The target is a pyrroline-5-carboxylate reductase family protein from an unclassified Streptomyces.

Target sequence: MGVIALFGAGEMGEALLAGLVRSGHEPAGILVVEPRAEHAQRLREEYGITTAPARKAAEPAETVLIVVRPQDVPGLLAAIAPHLRPDCLLVSGRPASRRD

Starting minibinder sequence: MEIRARGRNGVTISLRFDVDEREYVLRANRDGREKERRVRAPRSRDLKDWFKQLKEALEEIAGPILSPSLIEALALIAAIAILLVLA

The predicted pose of the binder on its target:
């Protein structure tokens, strides 16, 4: 399993990270994008993963997992799309509820 | 719940999980060719069981269009996401 870049380390993003690590995925193969420095440091200490700026996480990634807020998705994609590998798979989901 | 995966070569994969019907629908599309498989969800809450079943189903519908490494990553991500929703 290649490098996974995780964009968004809120409640859902951190739960996915915890599941990936618990399943035995090498922490060195997970890059997390978290701009809040104190939060990024906690994630490194707790999970043993690397944190990186968006471009640096995107460049090596075989899989990009997007769990940012929906309003942040277009800007994120515009910023990282030129740096993605040709064989990269972008993964997103809507597990969170919406208000009707 | 829906998980979508997109590649730069025009590949799309989607997984829709229906908690009430206890089934998931996988769709794979490349260049207008679409495959769909409906699968009854495993009864287990064990990550290994979900990962195995999702990997097997993805290999069936997307094996020609995704590498084994990508299938494993997608299966694991989907398994974790589904179990989080069920929790």
């Amino acid at each position: 399993m290649g490098v996974i870049a995780l964009f968004g380390a809120g409640e859902m993003g951190e739960a996915l990270l915890a599941g990936l690590v618990r399943s035995g995925h090498e922490p060195a193969g997970i890059l997390v994008v978290e701009p809040r420095a104190e939060h990024a440091q906690r994630l490194r200490e707790e999970y043993g993963i690397t944190t990186a700026p968006a471009r640096k996480a995107a460049e090596p990634a075989e899989t990009v997992l997007i769990v940012v807020r929906p309003q942040d998705v277009p800007g994120l994609l515009a910023a990282i799309a030129p740096h993605l590998r040709p064989d990269c798979l972008l993964v997103s989901g809507r597990p969170a509820s919406r208000r009707d | 719940m829906e998980i979508r995966a997109r590649g730069r070569n025009g590949v799309t994969i989607s997984l829709r999980f229906d908690v009430d019907e206890r089934e998931y629908v996988l769709r794979a599309n490349r260049d207008g060719r679409e495959k769909e498989r409906r699968v009854r969800a495993p009864r287990s809450r064990d990550l290994k069981d979900w990962f195995k079943q999702l990997k097997e189903a993805l290999e069936e519908i997307a094996g020609p269009i995704l590498s084994p490494s990508l299938i494993e990553a997608l299966a694991l991500i989907a398994a974790i996401a589904i179990l989080l929703v069920l929790a």

All structures and all effects on binding described here come from computation, not from experiment.

## Candidate 1: L47N

The binder change L47N makes predicted affinity fall sharply against the starting design, which serves as the reference until a candidate surpasses it. L47, in the binder's first helix, rests against target S23. With asparagine there, the binder cannot be placed on the target reliably. A polar amide is a poor substitute for leucine's hydrocarbon, so the change may disturb this contact or the binder's own packing.

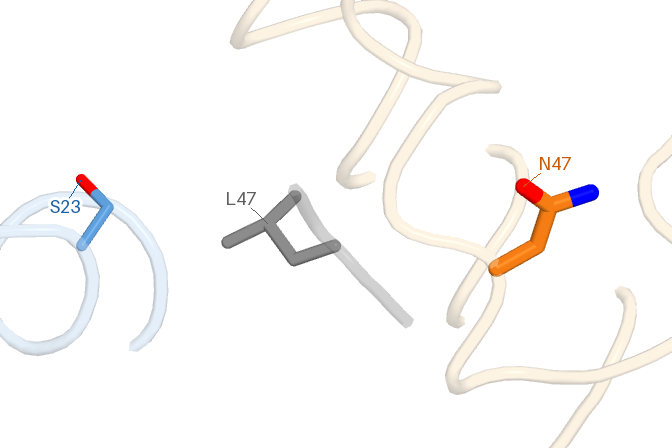
L47N overlaid on the reference pose near target S23, with the old side chain in gray, the new one in orange and the target in blue. Only one of the repeated predictions is pictured each time, with dashes for its possible hydrogen bonds; a bond that most other predictions lack is treated as absent in the text.

## Candidate 2: L15F

L15F is inferior by the score, and the reference stands. Position 15 lies in the binder's second strand, where neither leucine nor phenylalanine keeps a lasting contact with the target. The interface offers no explanation, though the larger ring might fit less well within the binder's fold.

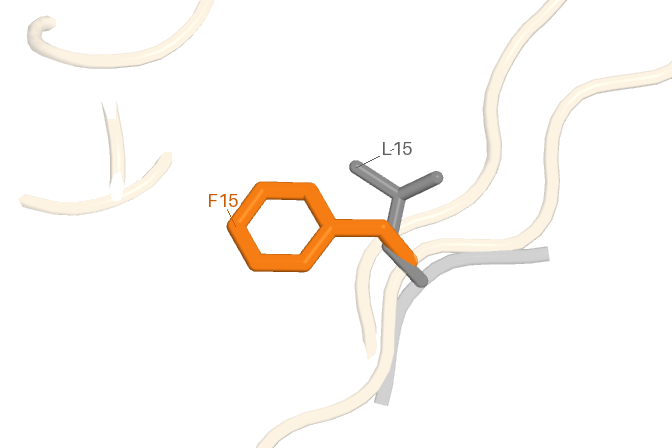
L15F in the binder, with no target residue near enough to be drawn.

## Candidate 3: M1I

M1I, at the start of the binder's first strand, is computed to be unfavorable and is set aside. Methionine only grazes target R94 and P95. Isoleucine brushes the same residues and target A96 as well, and contacts this faint do not account for the loss.

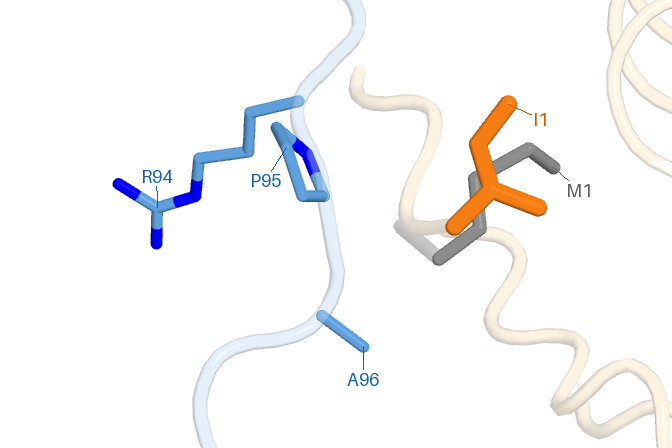
M1I beside target R94, P95 and A96.

## Candidate 4: A73F

With A73F, predicted affinity falls steeply, so alanine stays. In the binder's second helix, A73 sits against target M1. Phenylalanine keeps that contact and reaches target I4, L20, T63 and L65, while binder I77 picks up target L20.

A ring suits such mostly hydrophobic neighbors, but other contacts disappear: binder L47 leaves target S23, and target E62 loses both its hydrogen bond to binder S69 and its packing with binder L70. The extra bulk probably alters how the helix sits, at a cost that the local gains do not repay.

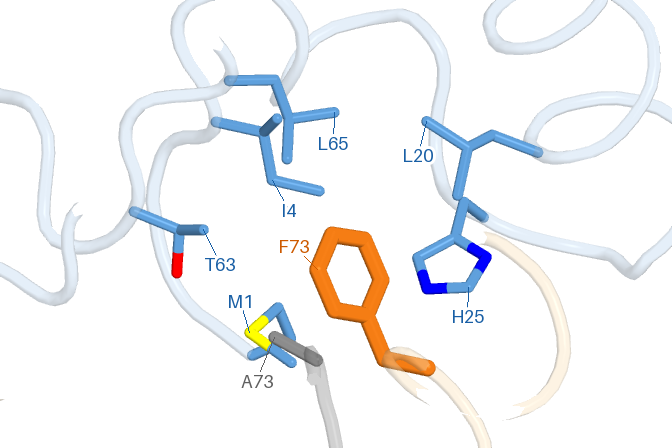
A73F among target M1, I4, L20, H25, T63 and L65.

## Candidate 5: I77Y

By the score, I77Y is inferior to the reference and is not kept. I77, a turn further along the binder's second helix, touches target L65. Tyrosine spreads across target M12, L16, L65, V67, V91 and S92 and hydrogen-bonds to the backbone of target I66 and G93.

The binder shifts, however, and gives up the same contacts with target S23 and E62 as under A73F. Although binder L70, L76 and I80 find new partners in target T63, G19 and A15, respectively, making room for the ring seems to compromise the overall fit.

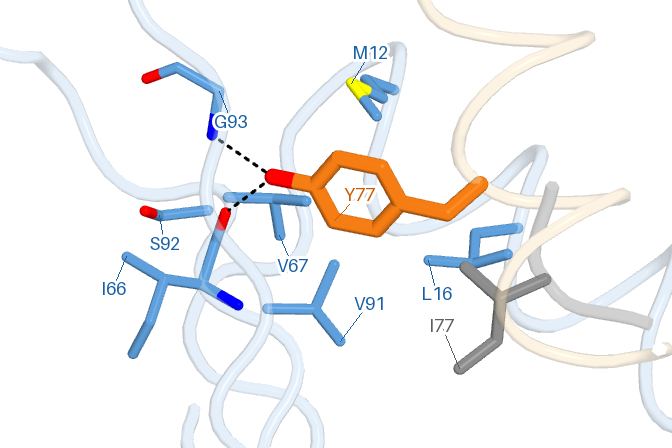
I77Y with target M12, L16, I66, V67, V91, S92 and G93.

## Candidate 6: E2L

E2L is computed to be strongly unfavorable and is dropped. In the binder's first strand, E2 pairs with target R94 through a hydrogen bond between their backbones. The leucine variant yields no dependable model of the complex. Since leucine offers the same backbone groups, that bond alone does not explain the result.

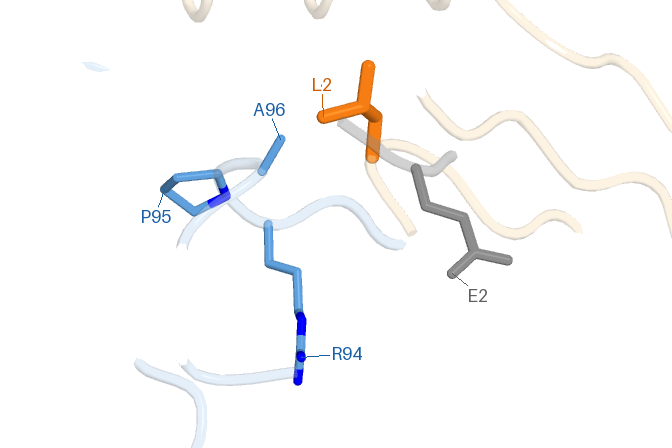
E2L near target R94, P95 and A96.

## Candidate 7: L70Y

Predicted affinity falls with L70Y, leaving the reference unchanged. L70, early in the binder's second helix, lies against target E62 and L89. Tyrosine retains these contacts and adds hydrogen bonds to the backbone and side chain of target D87, while binder S69 loses its bond to target E62. New hydrogen bonds need not be a net gain, because polar groups must give up water to form them, and the ring may also be awkward to accommodate.

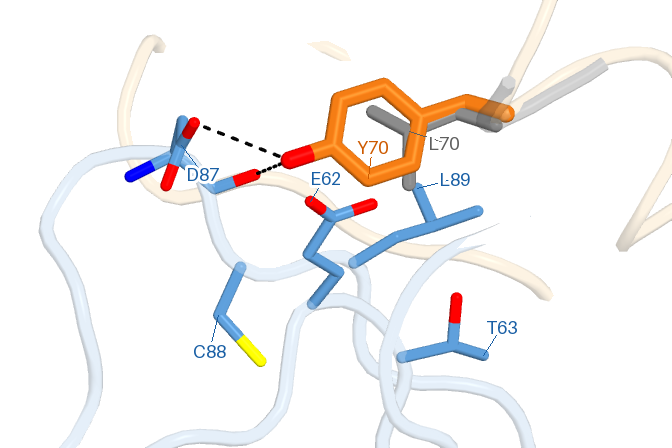
L70Y alongside target E62, T63, D87, C88 and L89.

## Candidate 8: I77M

I77M is far inferior by the score and is discarded. Where the binder's isoleucine meets target L65, methionine meets target L16 and V91 instead. Binder L76 gains target L16 and G19, and binder I80 gains target M12, but the contacts of binder L47 with target S23 and of binder S69 and L70 with target E62 vanish again. Hydrophobicity alone appears insufficient here. Isoleucine's compact, branched shape may seat the helix in a way that a long, flexible chain does not.

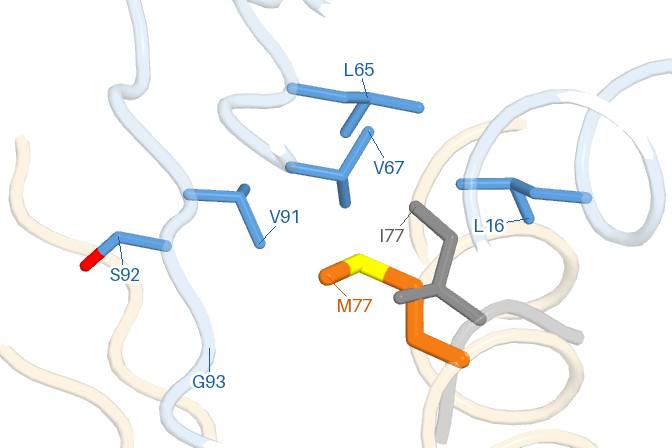
I77M, with the reference binder overlaid on the new pose, near target L16, L65, V67, V91, S92 and G93.

## Candidate 9: I77T

I77T brings a large fall in predicted affinity, and isoleucine remains. The reference has binder I77 against target L65, whereas the variant has no trustworthy bound arrangement. Threonine is branched like isoleucine, but it is smaller and brings a hydroxyl into hydrophobic surroundings. Together with tyrosine and methionine, it suggests that this position needs both a particular shape and a nonpolar surface.

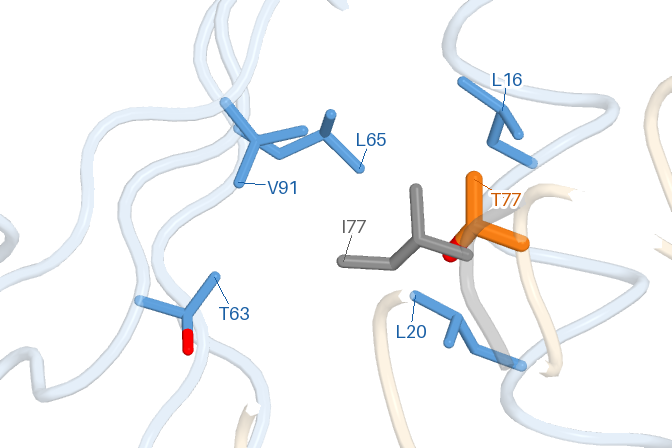
I77T superimposed on the reference pose, with target L16, L20, T63, L65 and V91.

## Candidate 10: L66Q

The change L66Q is computed to be highly unfavorable and goes no further. L66 sits in a binder loop and only skims target L89, yet with glutamine the binder's placement becomes uncertain. So light a contact hardly explains the size of the loss. Leucine may instead help organize the connection between the binder's helices.

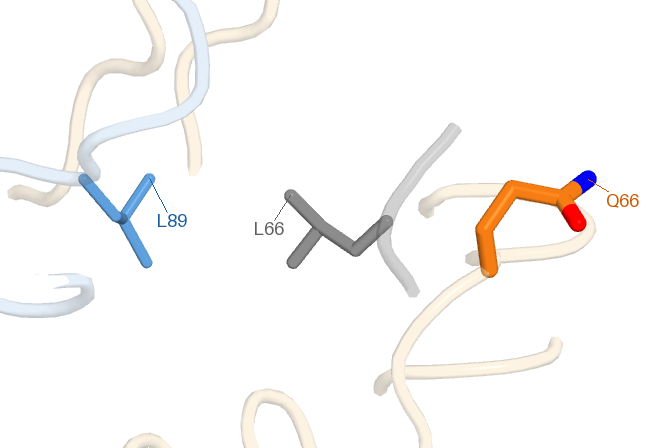
L66Q laid over the reference pose beside target L89.

## Candidate 11: R4D

R4D proves much inferior by the score, so arginine is retained. Position 4 in the binder's first strand keeps its backbone hydrogen bond to target S92 with either residue. Elsewhere, binder E2 gains a salt bridge to target R94, and binder R8 loses its hydrogen bond to the backbone of target L84. Aspartate reverses the charge and is generally a poor strand former, either of which could outweigh the new salt bridge.

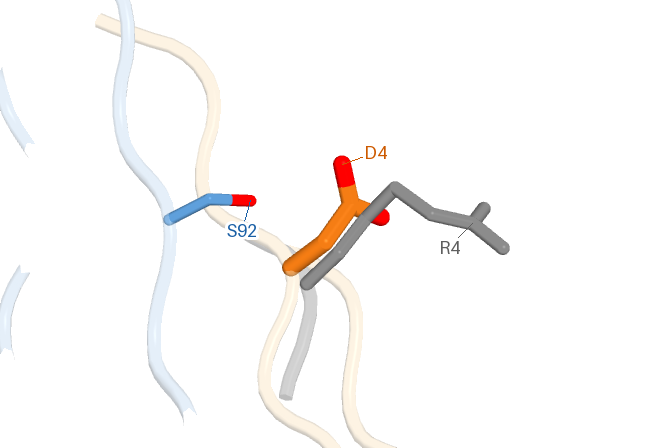
R4D opposite target S92.

## Candidate 12: E2Y

Predicted affinity is essentially unchanged by E2Y, and the reference keeps its glutamate. Tyrosine preserves the binder's backbone hydrogen bond to target R94. A negative charge therefore seems dispensable at position 2, although the contacts do not reveal why tyrosine is tolerated when leucine is not.

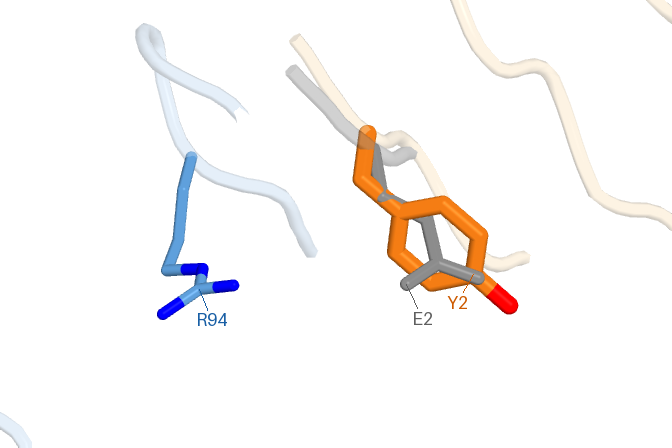
E2Y next to target R94.

## Candidate 13: R4P

Under R4P, predicted affinity falls a long way, and the change is rejected. Binder R4 pairs backbone to backbone with target S92, while the proline variant settles into no reliable position. Proline lacks an amide hydrogen and restricts backbone geometry. Read alongside R4D, this suggests that position 4 needs a residue comfortable in a regular strand.

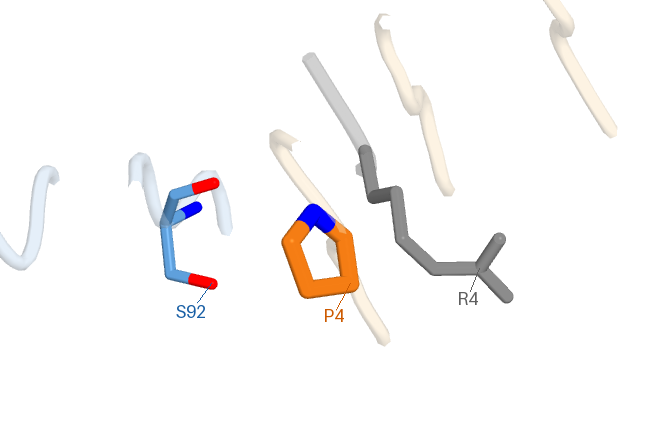
R4P across from target S92.

## Candidate 14: I65Y

I65Y is superior by the score, and this candidate becomes the reference. Position 65 lies at the end of the binder's first helix, and neither isoleucine nor tyrosine touches the target consistently. The contacts thus leave the gain unexplained. An effect on the binder's own structure is one possibility.

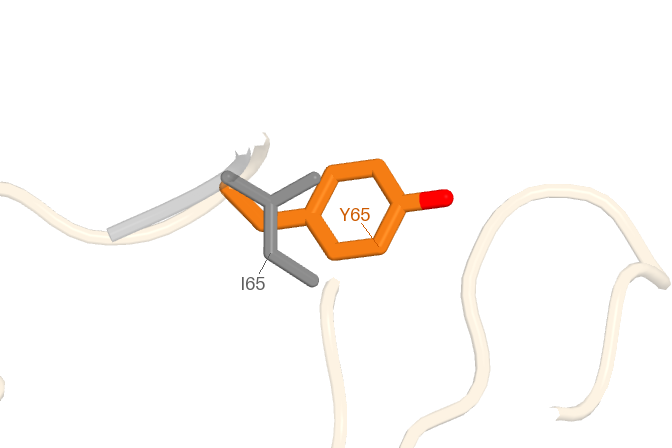
I65Y in the binder, with no target residue close enough to appear.

## Candidate 15: L70Q

Added to the reference carrying I65Y, L70Q is computed to be about neutral and is not adopted. Like leucine, the binder's glutamine lies against target E62 and L89, and it also hydrogen-bonds to the backbone of target E62 and D87.

Binder R8 gains a backbone pairing with target C88, and binder L66 and S69 settle against target L89 and M1, respectively. Meanwhile binder A73 loses target M1, and binder L84 loses target L16. The gains and losses plausibly cancel.

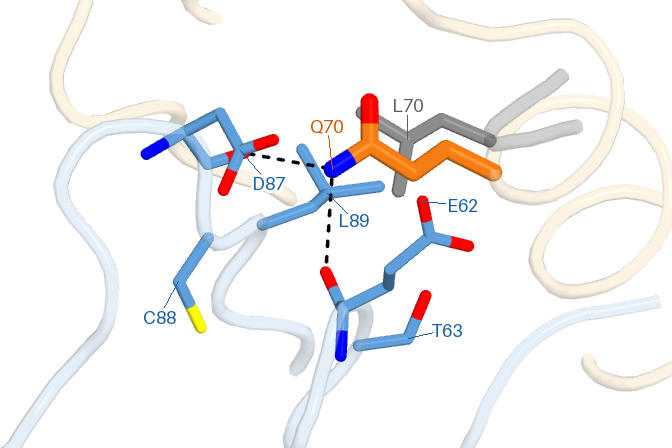
L70Q amid target E62, T63, D87, C88 and L89.

## Candidate 16: G7K

Predicted affinity rises with G7K, which joins I65Y in the reference. Glycine, at the end of the binder's first strand, makes only glancing contact with target C88 and L89. Lysine lies against target D87 and L89. Binder R6 now also rests on target L90, and binder R8 trades its hydrogen bond to the backbone of target L84 for one to that of target A81, leaving target P86.

Lysine's hydrocarbon stem suits a leucine neighbor, and its positive charge may complement the aspartate, although no salt bridge is seen. Replacing a flexible glycine could also steady the strand.

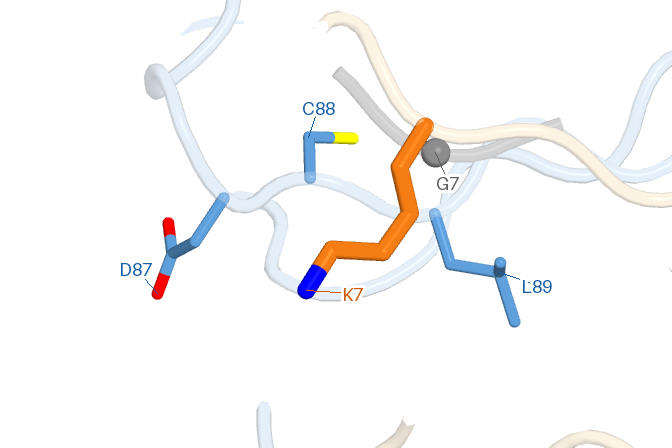
G7K beside target D87, C88 and L89.

## Candidate 17: L70Q with I65Y and G7K

On the reference carrying I65Y and G7K, L70Q comes out roughly level by the score, so leucine stays. Glutamine again hydrogen-bonds to the backbone of target E62 and D87 and keeps leucine's packing with target L89, though not with E62. Binder L66 gains target L89, and binder A73 gains target I4 and T63, while binder S69 loses its hydrogen bond to target E62. This partly polar patch appears to accept either side chain.

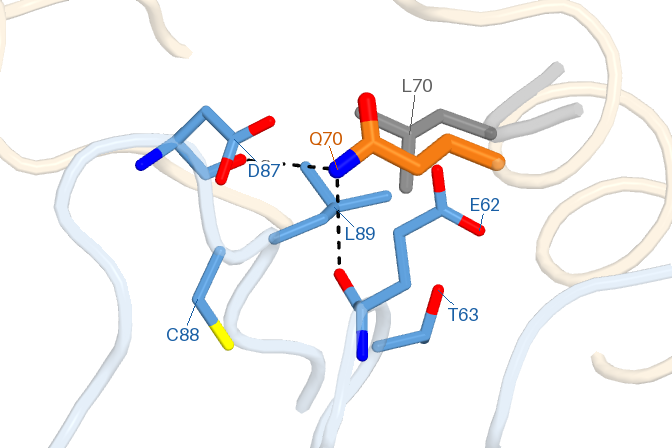
L70Q shown with target E62, T63, D87, C88 and L89.

## The final design and what the target wants

The best design by prediction carries I65Y and G7K and is superior to the starting design by the score.

Final sequence: MEIRARKRNGVTISLRFDVDEREYVLRANRDGREKERRVRAPRSRDLKDWFKQLKEALEEIAGPYLSPSLIEALALIAAIAILLVLA

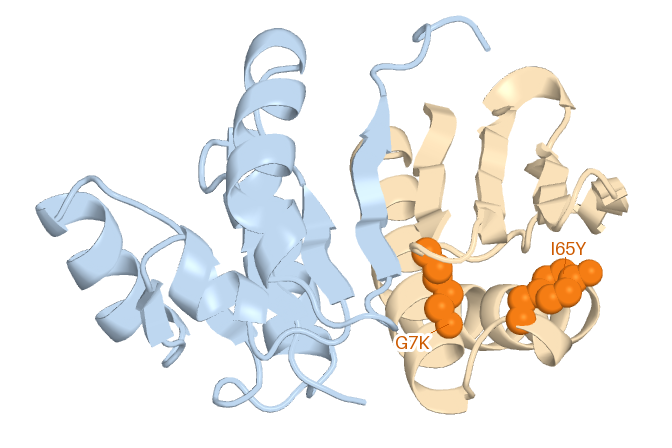
The whole final complex, with the target in pale blue, the binder in pale orange and the side chains from G7K and I65Y as orange spheres.

The predictions favor a binder that combines strand pairing with a hydrophobic helix face. Binder positions 2, 4 and 6 form backbone hydrogen bonds with target R94, S92 and L90, and binder A5 rests on target L89. Side chains matter even where the backbone makes the bond: glutamate or tyrosine serves at position 2, and arginine is the best of those tried at 4. At 7, lysine is favored over glycine, probably because it reaches target D87 and L89.

In the binder's second helix, the favored pattern is a small alanine at 73 and a branched, nonpolar isoleucine at 77, facing target M1 and L65. Binder L74, L76, I80 and L84 extend the hydrophobic face over target residues including A15, L16, L20, L89 and V91, and binder S69 hydrogen-bonds to target G2 and E62, but these binder positions are untested. Position 70 accepts leucine or glutamine. Elsewhere in the binder, the predictions favor tyrosine at 65 and keeping M1, L15, L47 and L66.

They argue against leucine at binder position 2, aspartate or proline at 4, the polar replacements tried at 47, 66 and 77, methionine at 77, and the aromatic rings tried at 70, 73 and 77. Those rings all add local contacts while predicted affinity falls, which suggests choosing side chains that preserve the fit of the whole interface.